Mutations in a nanobody against a RelE/ParE family toxin

The target was a type II toxin-antitoxin system RelE/ParE family toxin from Chitinophagaceae.

Target sequence: MFQDSPQNARKVRDDIIALTRKLPSNPGKYAPDKYKENNDGSYRAFEKHKYRIVYRILENEIRILRVRHTKMEPLPY

Starting nanobody, numbered sequentially rather than by an antibody scheme: QVQLVESGGGLVQAGDSLRLACAASGINFSFFDMGWFRQAPGKEREYIARILASDGSTYYADSVKGRYTISRDNAKNTAYLQMNSLKPEDTANYYCAAGFGGKDDFSPNGRIYWGQGTQVTVSS

The predicted pose of the binder on its target:
Amino acid sequence: MFQDSPQNARKVRDDIIALTRKLPSNPGKYAPDKYKENNDGSYRAFEKHKYRIVYRILENEIRILRVRHTKMEPLPY
Amino acid sequence: QVQLVESGGGLVQAGDSLRLACAASGINFSFFDMGWFRQAPGKEREYIARILASDGSTYYADSVKGRYTISRDNAKNTAYLQMNSLKPEDTANYYCAAGFGGKDDFSPNGRIYWGQGTQVTVSS
């Protein structure tokens, strides 16, 4: 997290964790990640608190892949 | 290995009912929207119904609306298609499908897991 204060950084982290904990009940809630090349629909992303969170829906789990500040230059992968 | 196995097809008379089942393995069933498609000889595969993983909402093609009901039992990893008031034009190979859901209603570019199909034949 790129926040300046420890209290603000903890709130940002906790809010993002809360959103990721809801993903198994609705894995397809967020759109496919536009930066994933040849995306078969399993790579998903959302934004919260100026961070972009990328996750992948697998057959039996959901895997968090990235948490990046939205001001960082996007990198296809 | 993801596997979807359809069952319950057969030969019936016009006006009859049939219930298809789709048993899933190798996935966390609760992650996936489930759908049914059909393909008659010489025709393209037709979407007929889907049921969302998120809240169980159901959607139907106009050709089957009011006659077909899709359901799911997450404890049994099984989706069902109840088909009532069957007509000869419902004759087709019926396929179960599993998709990641959300805004991509079984998109052609998305990953879709397919069953092998079960034949339904409706005679007059």
């Amino acid at each position: 997290m790129f926040q300046d204060s420890p209290q603000n950084a903890r709130k940002v982290r906790d809010d993002i964790i809360a959103l990721t904990r809801k993903l198994p009940s609705n894995p397809g809630k967020y759109a496919p990640d536009k930066y994933k090349e040849n995306n078969d629909g399993s790579y998903r992303a959302f934004e919260k608190h100026k961070y972009r969170i990328v996750y992948r829906i697998l057959e039996n789990e959901i895997r968090i892949l990235r948490v990046r500040h939205t001001k960082m230059e996007p990198l296809p992968y | 290995q993801v596997q979807l196995v359809e069952s319950g097809g057969g030969l019936v008379q016009a006006g009859d009912s049939l219930r298809l089942a789709c048993a899933a393995s190798g996935i966390n069933f609760s992650f996936f929207d489930m759908g049914w498609f059909r393909q008659a000889p010489g025709k393209e595969r037709e979407y007929i119904a889907r049921i969302l993983a998120s809240d169980g909402s159901t959607y139907y093609a106009d050709s089957v609306k009011g006659r077909y009901t899709i359901s799911r039992d997450n404890a049994k990893n099984t989706a069902y298609l109840q088909m009532n008031s069957l007509k000869p034009e419902d004759t087709a190979n019926y396929y179960c499908a599993a998709g990641f859901g959300g805004k991509d209603d079984f998109s052609p570019n998305g990953r879709i897991y397919w069953g092998q199909g079960t034949q339904v034949t409706v005679s007059s």

Nothing here was measured in an experiment; every structure and every effect on binding was a computational prediction.

1. The first round tried Gly99Phe in the nanobody's CDR3, and predicted affinity fell. Neither the glycine nor the phenylalanine made a consistent contact with the toxin, so the contacts did not explain the loss. A large ring may have been hard to accommodate at the base of the loop. The starting design remained the current lead.

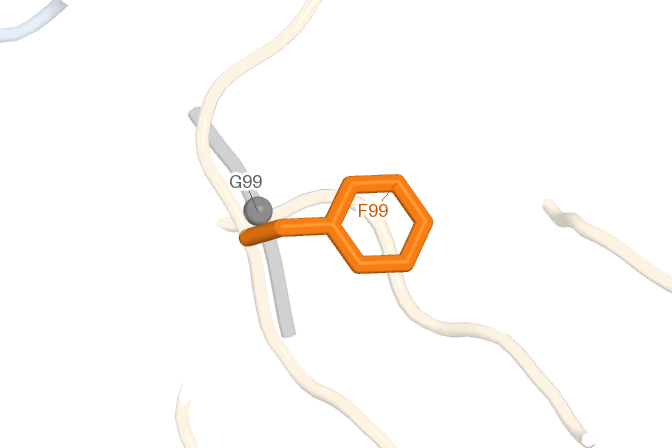
Gly99Phe, with the old side chain in gray and the new one in orange; target residues, blue in these close-ups, are too distant to be drawn here. Throughout, dashed lines are the polar contacts of just the one model drawn; a bond that most other predictions lack is treated as absent in the text.

2. With Arg111Val, also in CDR3, computed binding went down sharply. The arginine had rested against target Asp40, forming a salt bridge and a backbone-to-backbone hydrogen bond with it, although it also lay near the like charge of target Arg56. The valine variant could not be placed reliably on the toxin. A short, neutral side chain cannot form a salt bridge, which probably contributed to the loss.

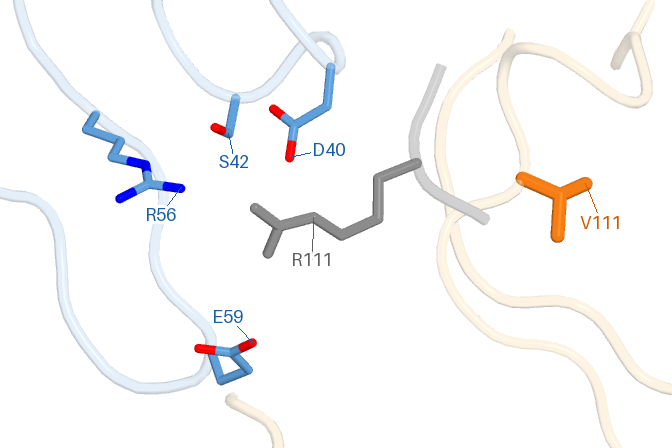
Arg111Val, overlaid on the earlier pose, with target Asp40, Ser42, Arg56 and Glu59.

3. The CDR3 mutation Gly102Ala ranked worse than the current lead. The glycine had only grazed target Gly28, yet adding a methyl group left the binding mode uncertain. The loop may have needed glycine's small size or its backbone freedom at this point.

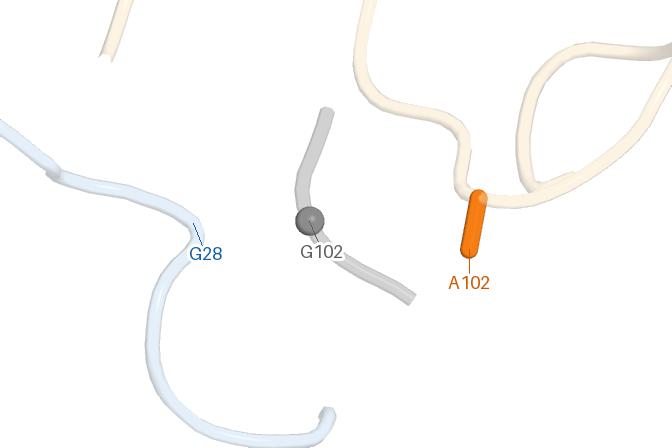
Gly102Ala, overlaid on the earlier pose, with target Gly28.

4. In CDR1, Phe31Leu produced a large decrease in predicted affinity. The phenylalanine had lain against target Pro24, Pro27, Asn60, Glu61 and Ile62, whereas leucine gave no dependable model of the complex. Leucine is also hydrophobic, so the broad, flat ring, a good partner for prolines, was probably what this patch favored.

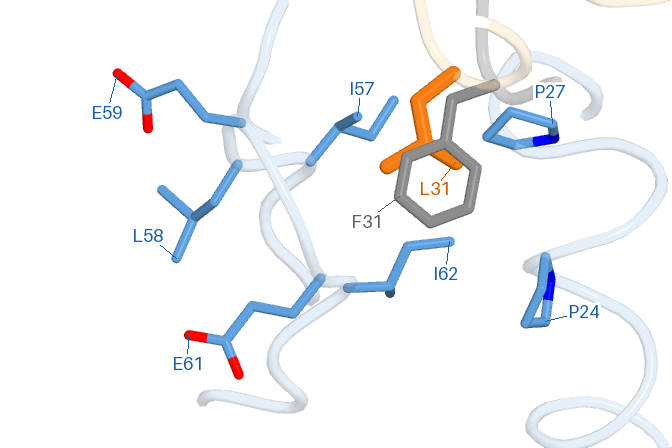
Phe31Leu among target residues including Pro24, Pro27, Glu61 and Ile62.

5. Arg111Glu reversed a charge in CDR3, and predicted affinity was far lower. No clear bound arrangement emerged. Glutamate would have brought a negative charge toward target Asp40, and any attraction to target Arg56 apparently did not compensate. Together with the valine result, this suggested that the arginine's pairing with Asp40 helped to hold the starting complex together.

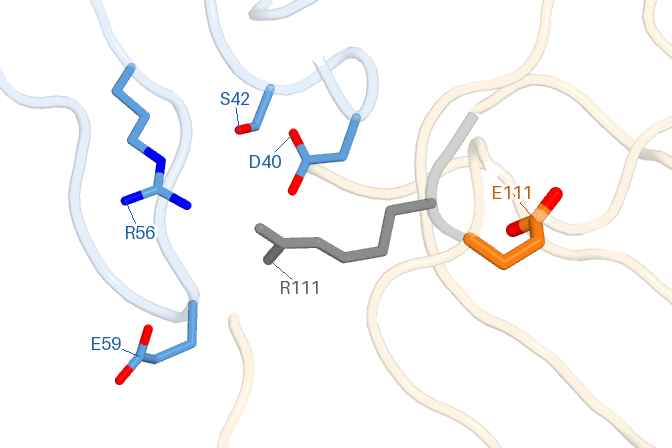
Arg111Glu with target Asp40, Ser42, Arg56 and Glu59.

6. Next came Gly110Arg in CDR3, and predicted affinity rose. The glycine had made only marginal contact with target Asp40. The nanobody now shifted on the toxin, and the arginine lay along target Ile57, Leu58 and Glu59, at the end of a strand, hydrogen bonding to the backbone of the last two. Its long side chain offered both a packing surface and hydrogen bond donors, a likely source of the gain. This variant became the current lead.

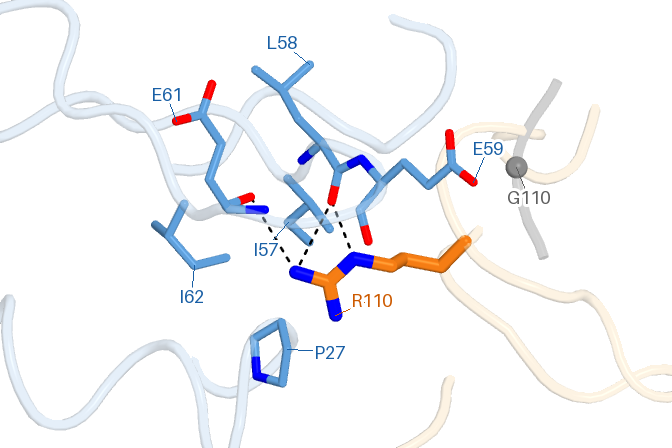
Gly110Arg, with the earlier binder overlaid on the new pose, near target Pro27, Ile57, Leu58, Glu59, Glu61 and Ile62.

7. Ser107Lys, in CDR3, left predicted affinity essentially unchanged. The serine had touched target Asp40 and shared a backbone hydrogen bond with it, while the lysine found no lasting partner. Meanwhile, binder Arg110 picked up contacts with target Asp40 and Gly41, which may have offset the loss. The mutation was not kept.

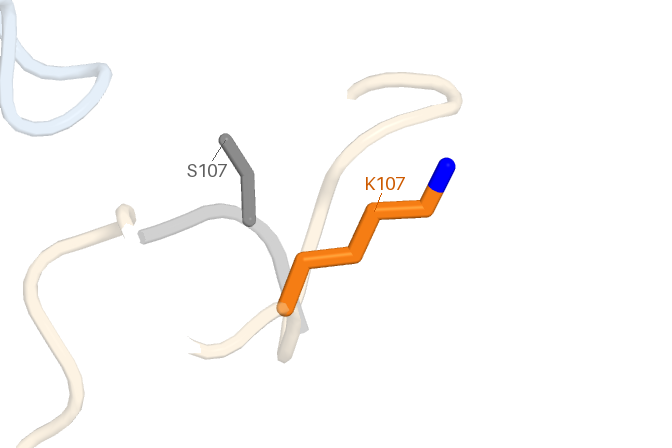
Ser107Lys, with the earlier binder overlaid on the new pose and no target residue near enough to draw.

8. When Asp105Lys was introduced into CDR3, computed binding went up. The aspartate had just brushed target Asp40, whereas the lysine settled against it. Replacing a negative charge with a positive one beside an acidic residue plausibly helped, although no salt bridge was seen. The current lead now carried Lys105 as well as Arg110.

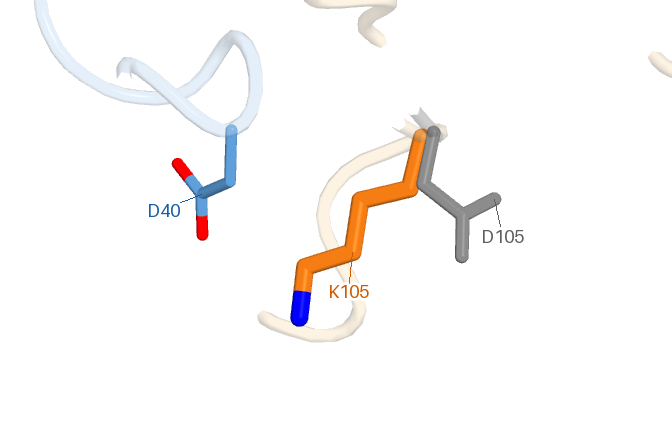
Asp105Lys beside target Asp40.

9. The CDR2 mutation Ser54Gly ranked far worse. Serine had sat against Tyr30 and Ala31 in a target loop, and with glycine the nanobody had no well-defined placement. Removing the side chain probably cost that close fit, and may also have made CDR2 more flexible.

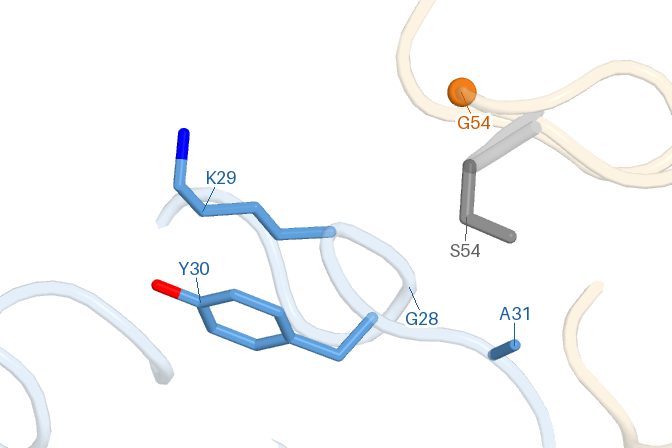
Ser54Gly, overlaid on the earlier pose, with target Gly28, Lys29, Tyr30 and Ala31.

10. With Gly101Ser in CDR3, predicted affinity fell steeply. Glycine had lightly touched target Pro32, Asp40, Gly41 and Arg44; serine made similarly faint contacts with Gly41, Arg44 and Ile57. The nanobody shifted, so that binder Phe100 left target Gly28, and binder Lys105 and Ser107 lost their packing and backbone hydrogen bond, respectively, with target Asp40. A small polar addition seemed to have displaced much of the loop.

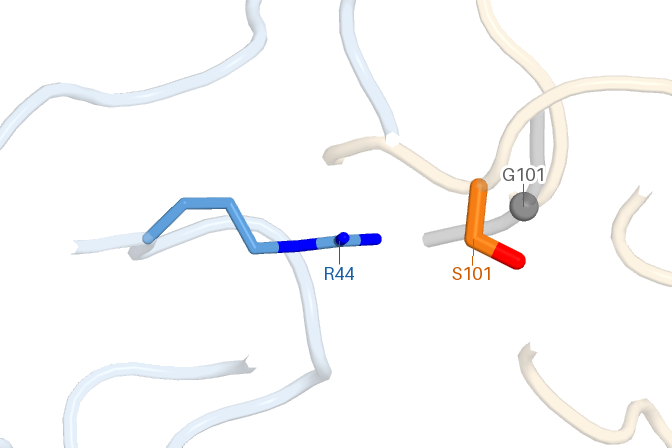
Gly101Ser, with the earlier binder overlaid on the new pose, near target Arg44.

11. Asp33Asn, in CDR1, sent computed binding down by a wide margin. The aspartate had formed a salt bridge with Arg44, on a target strand. The asparagine instead hydrogen bonded to the backbone of target Asp40 in a shifted complex. Binder Phe31 moved from target Asn26 to Lys29, Tyr30 and Ala31, while binder Leu52 and Ser54 lost their contacts with target Pro32 and Tyr30, respectively. Because the two side chains are nearly the same size, the missing charge was the likely cause.

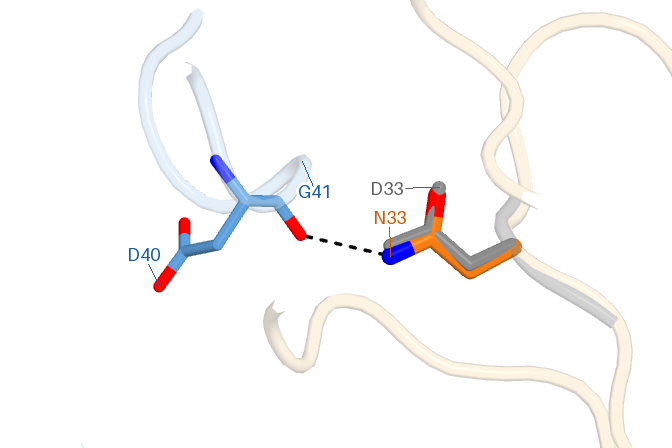
Asp33Asn, with the earlier binder overlaid on the new pose, near target Asp40 and Gly41.

12. This round tried Gly101Asn in CDR3, and predicted affinity was much lower. The glycine's light contacts disappeared, the asparagine made no persistent ones, and the nanobody adopted a different binding arrangement. As with serine, a polar side chain appeared to fit poorly here.

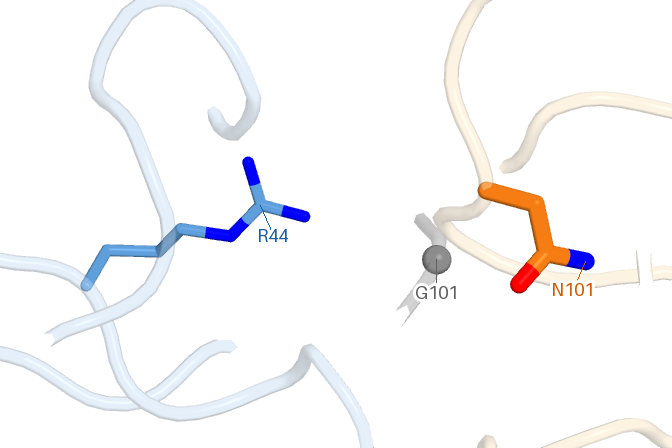
Gly101Asn with target Arg44.

13. At the same position, Gly101Ala increased predicted affinity. Where glycine had only skimmed the toxin, the alanine's backbone formed a hydrogen bond with target Arg44. The methyl group may have steadied a suitable loop conformation without introducing a polar group in need of a partner, as serine and asparagine had. Ala101 joined Lys105 and Arg110 in the current lead.

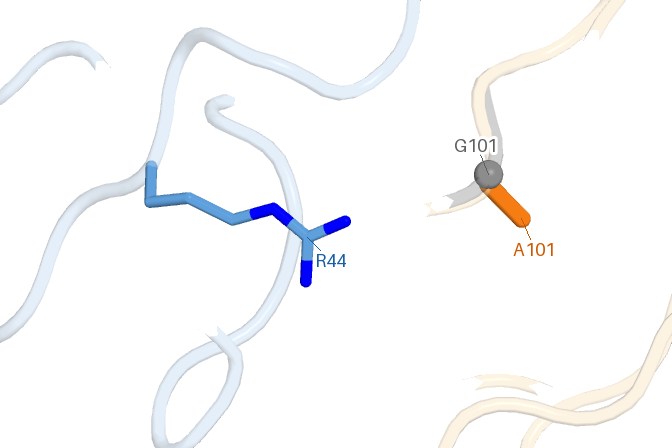
Gly101Ala with target Arg44.

14. Phe106Val, further along CDR3, ranked far worse. The phenylalanine had scarcely reached target Asp40, yet the valine variant could not be positioned with any certainty. So slight a contact did not account for the result. The ring may instead have supported the loop from within the nanobody.

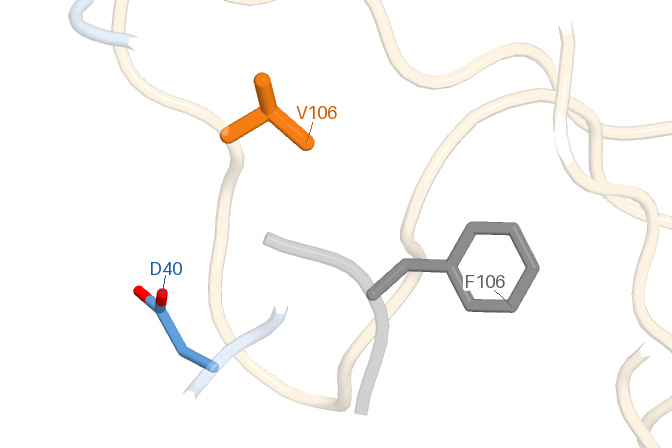
Phe106Val, overlaid on the earlier pose, with target Asp40.

15. After Asp33Tyr in CDR1, predicted affinity decreased greatly. Tyrosine could not replace the salt bridge to target Arg44, and no convincing complex was obtained. Its bulk may have added to the problem, but both neutral replacements had now fared badly, pointing to a need for the negative charge.

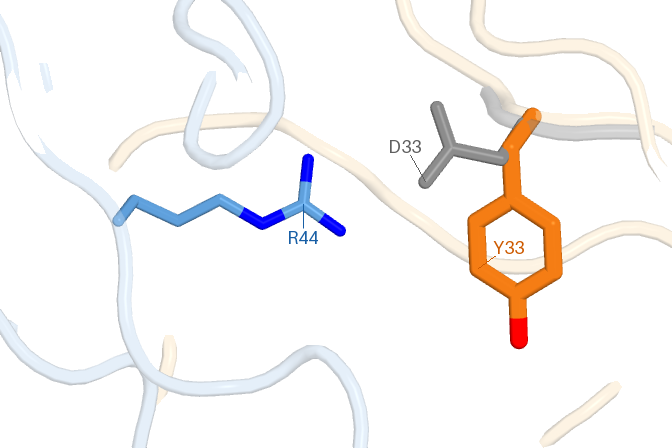
Asp33Tyr, overlaid on the earlier pose, with target Arg44.

16. With Leu52His in CDR2, computed binding went down. Both side chains rested on target Pro32, and binder Gly102 even gained a backbone-to-backbone hydrogen bond with target Asp40, so the contacts alone did not explain the decline. The more polar histidine was perhaps a poorer match for the nonpolar proline ring.

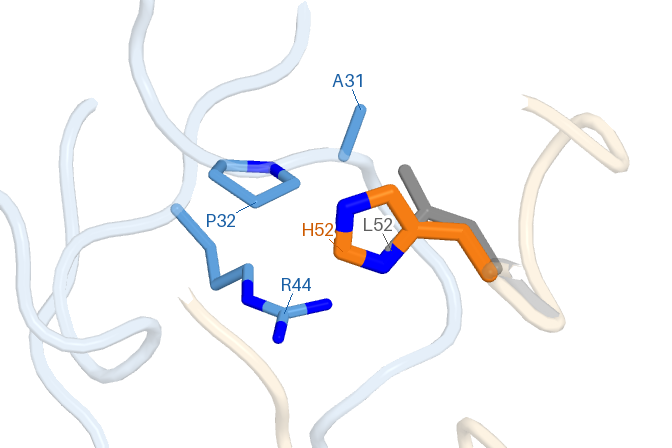
Leu52His with target Ala31, Pro32 and Arg44.

17. Ala101Val, in CDR3, made predicted affinity fall a long way. The backbone hydrogen bond to target Arg44 survived, leaving no lost contact to blame. The branched side chain may have crowded the site or strained the loop. Taken with serine and asparagine, valine suggested that this position had room for a methyl group and little more.

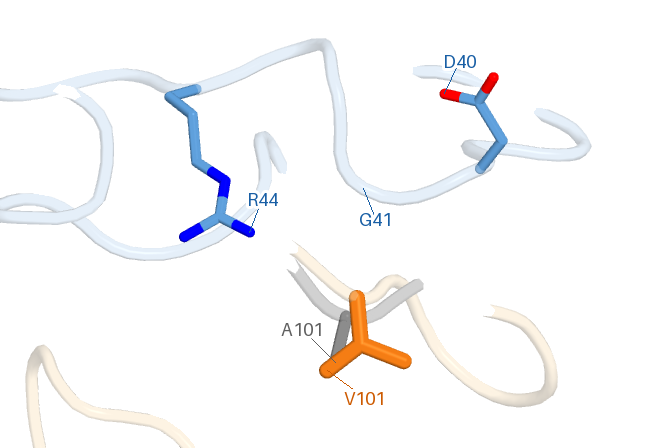
Ala101Val with target Asp40, Gly41 and Arg44.

18. The CDR3 mutation Lys103Leu ranked much worse than the current lead. Lysine had made only glancing contact with target Asn39; leucine had no stable contact, and the nanobody docked differently. That small contact hardly explained the loss, although the positive charge may have been useful in a loop lying near target Asp40.

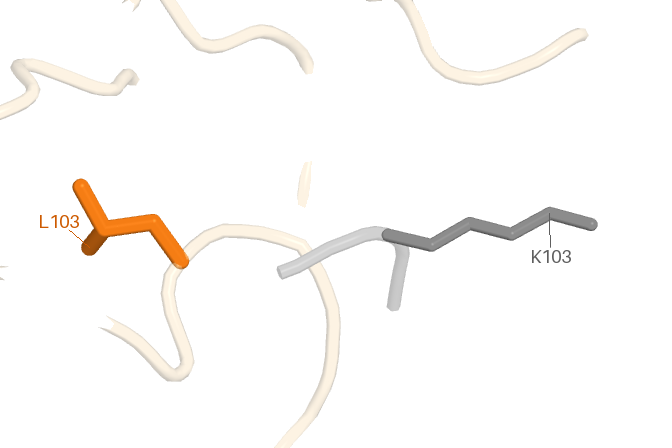
Lys103Leu, with the earlier binder overlaid on the new pose and no target residue near enough to draw.

19. With Phe31Tyr in CDR1, predicted affinity stayed about level. By this stage the phenylalanine lay against target Asn26 rather than its original patch, and tyrosine did the same. The ring was preserved and the added hydroxyl apparently made little difference, so the current lead kept Phe31.

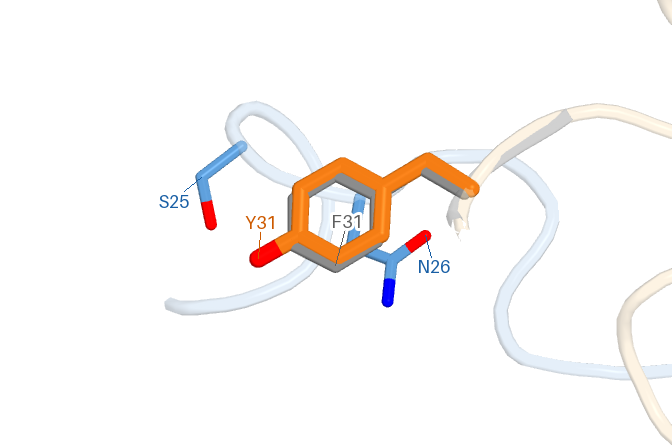
Phe31Tyr with target Ser25 and Asn26.

The best design overall was the one from round 13. It combined Gly101Ala, Asp105Lys and Gly110Arg, all in CDR3, ranked far better than the starting nanobody, and had a confidently predicted interface.

Final sequence: QVQLVESGGGLVQAGDSLRLACAASGINFSFFDMGWFRQAPGKEREYIARILASDGSTYYADSVKGRYTISRDNAKNTAYLQMNSLKPEDTANYYCAAGFAGKDKFSPNRRIYWGQGTQVTVSS

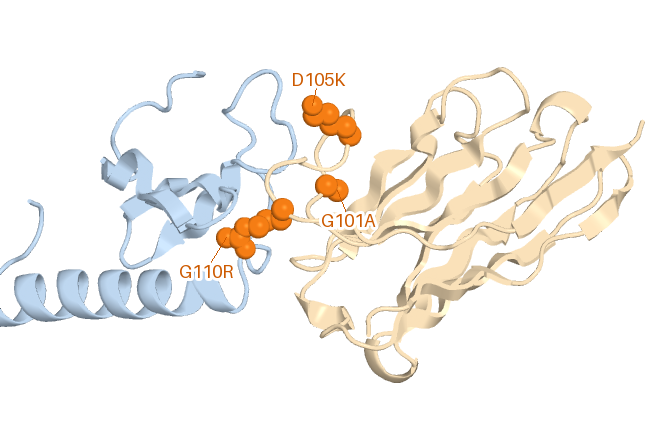
The whole final complex, with the target in pale blue, the binder in pale orange, and the side chains of Ala101, Lys105 and Arg110 as orange spheres.

For this target, the predictions favored a binder that engaged Arg44, the Asp40 loop and the stretch from Ile57 to Glu61 together. Target Arg44 was best met by an acidic side chain at binder position 33 and by the backbone of an alanine at 101. Beside target Asp40, lysine was preferred to aspartate at binder position 105; binder Ser107 added a backbone hydrogen bond there, but proved replaceable by lysine. At binder position 110, the favored residue was a long hydrogen bond donor, arginine, which in the final model reached the backbone of target Leu58, Glu59 and Glu61. Binder Asn109 bonded to the same stretch and binder Phe100 covered target Pro27, Gly28 and Ile57, although neither position was varied.

Along the target loop from Asn26 to Pro32, the predictions favored an aromatic ring at binder position 31, a nonpolar leucine at 52 and serine over glycine at 54. They disfavored neutralizing binder Asp33, placing anything larger or more polar than alanine at 101, and replacing Arg111 with a neutral or acidic residue, at least in the starting arrangement. They also argued against treating CDR3 residues with little target contact as free to change, since the mutations at Gly99, Gly102, Lys103 and Phe106 all lowered predicted affinity.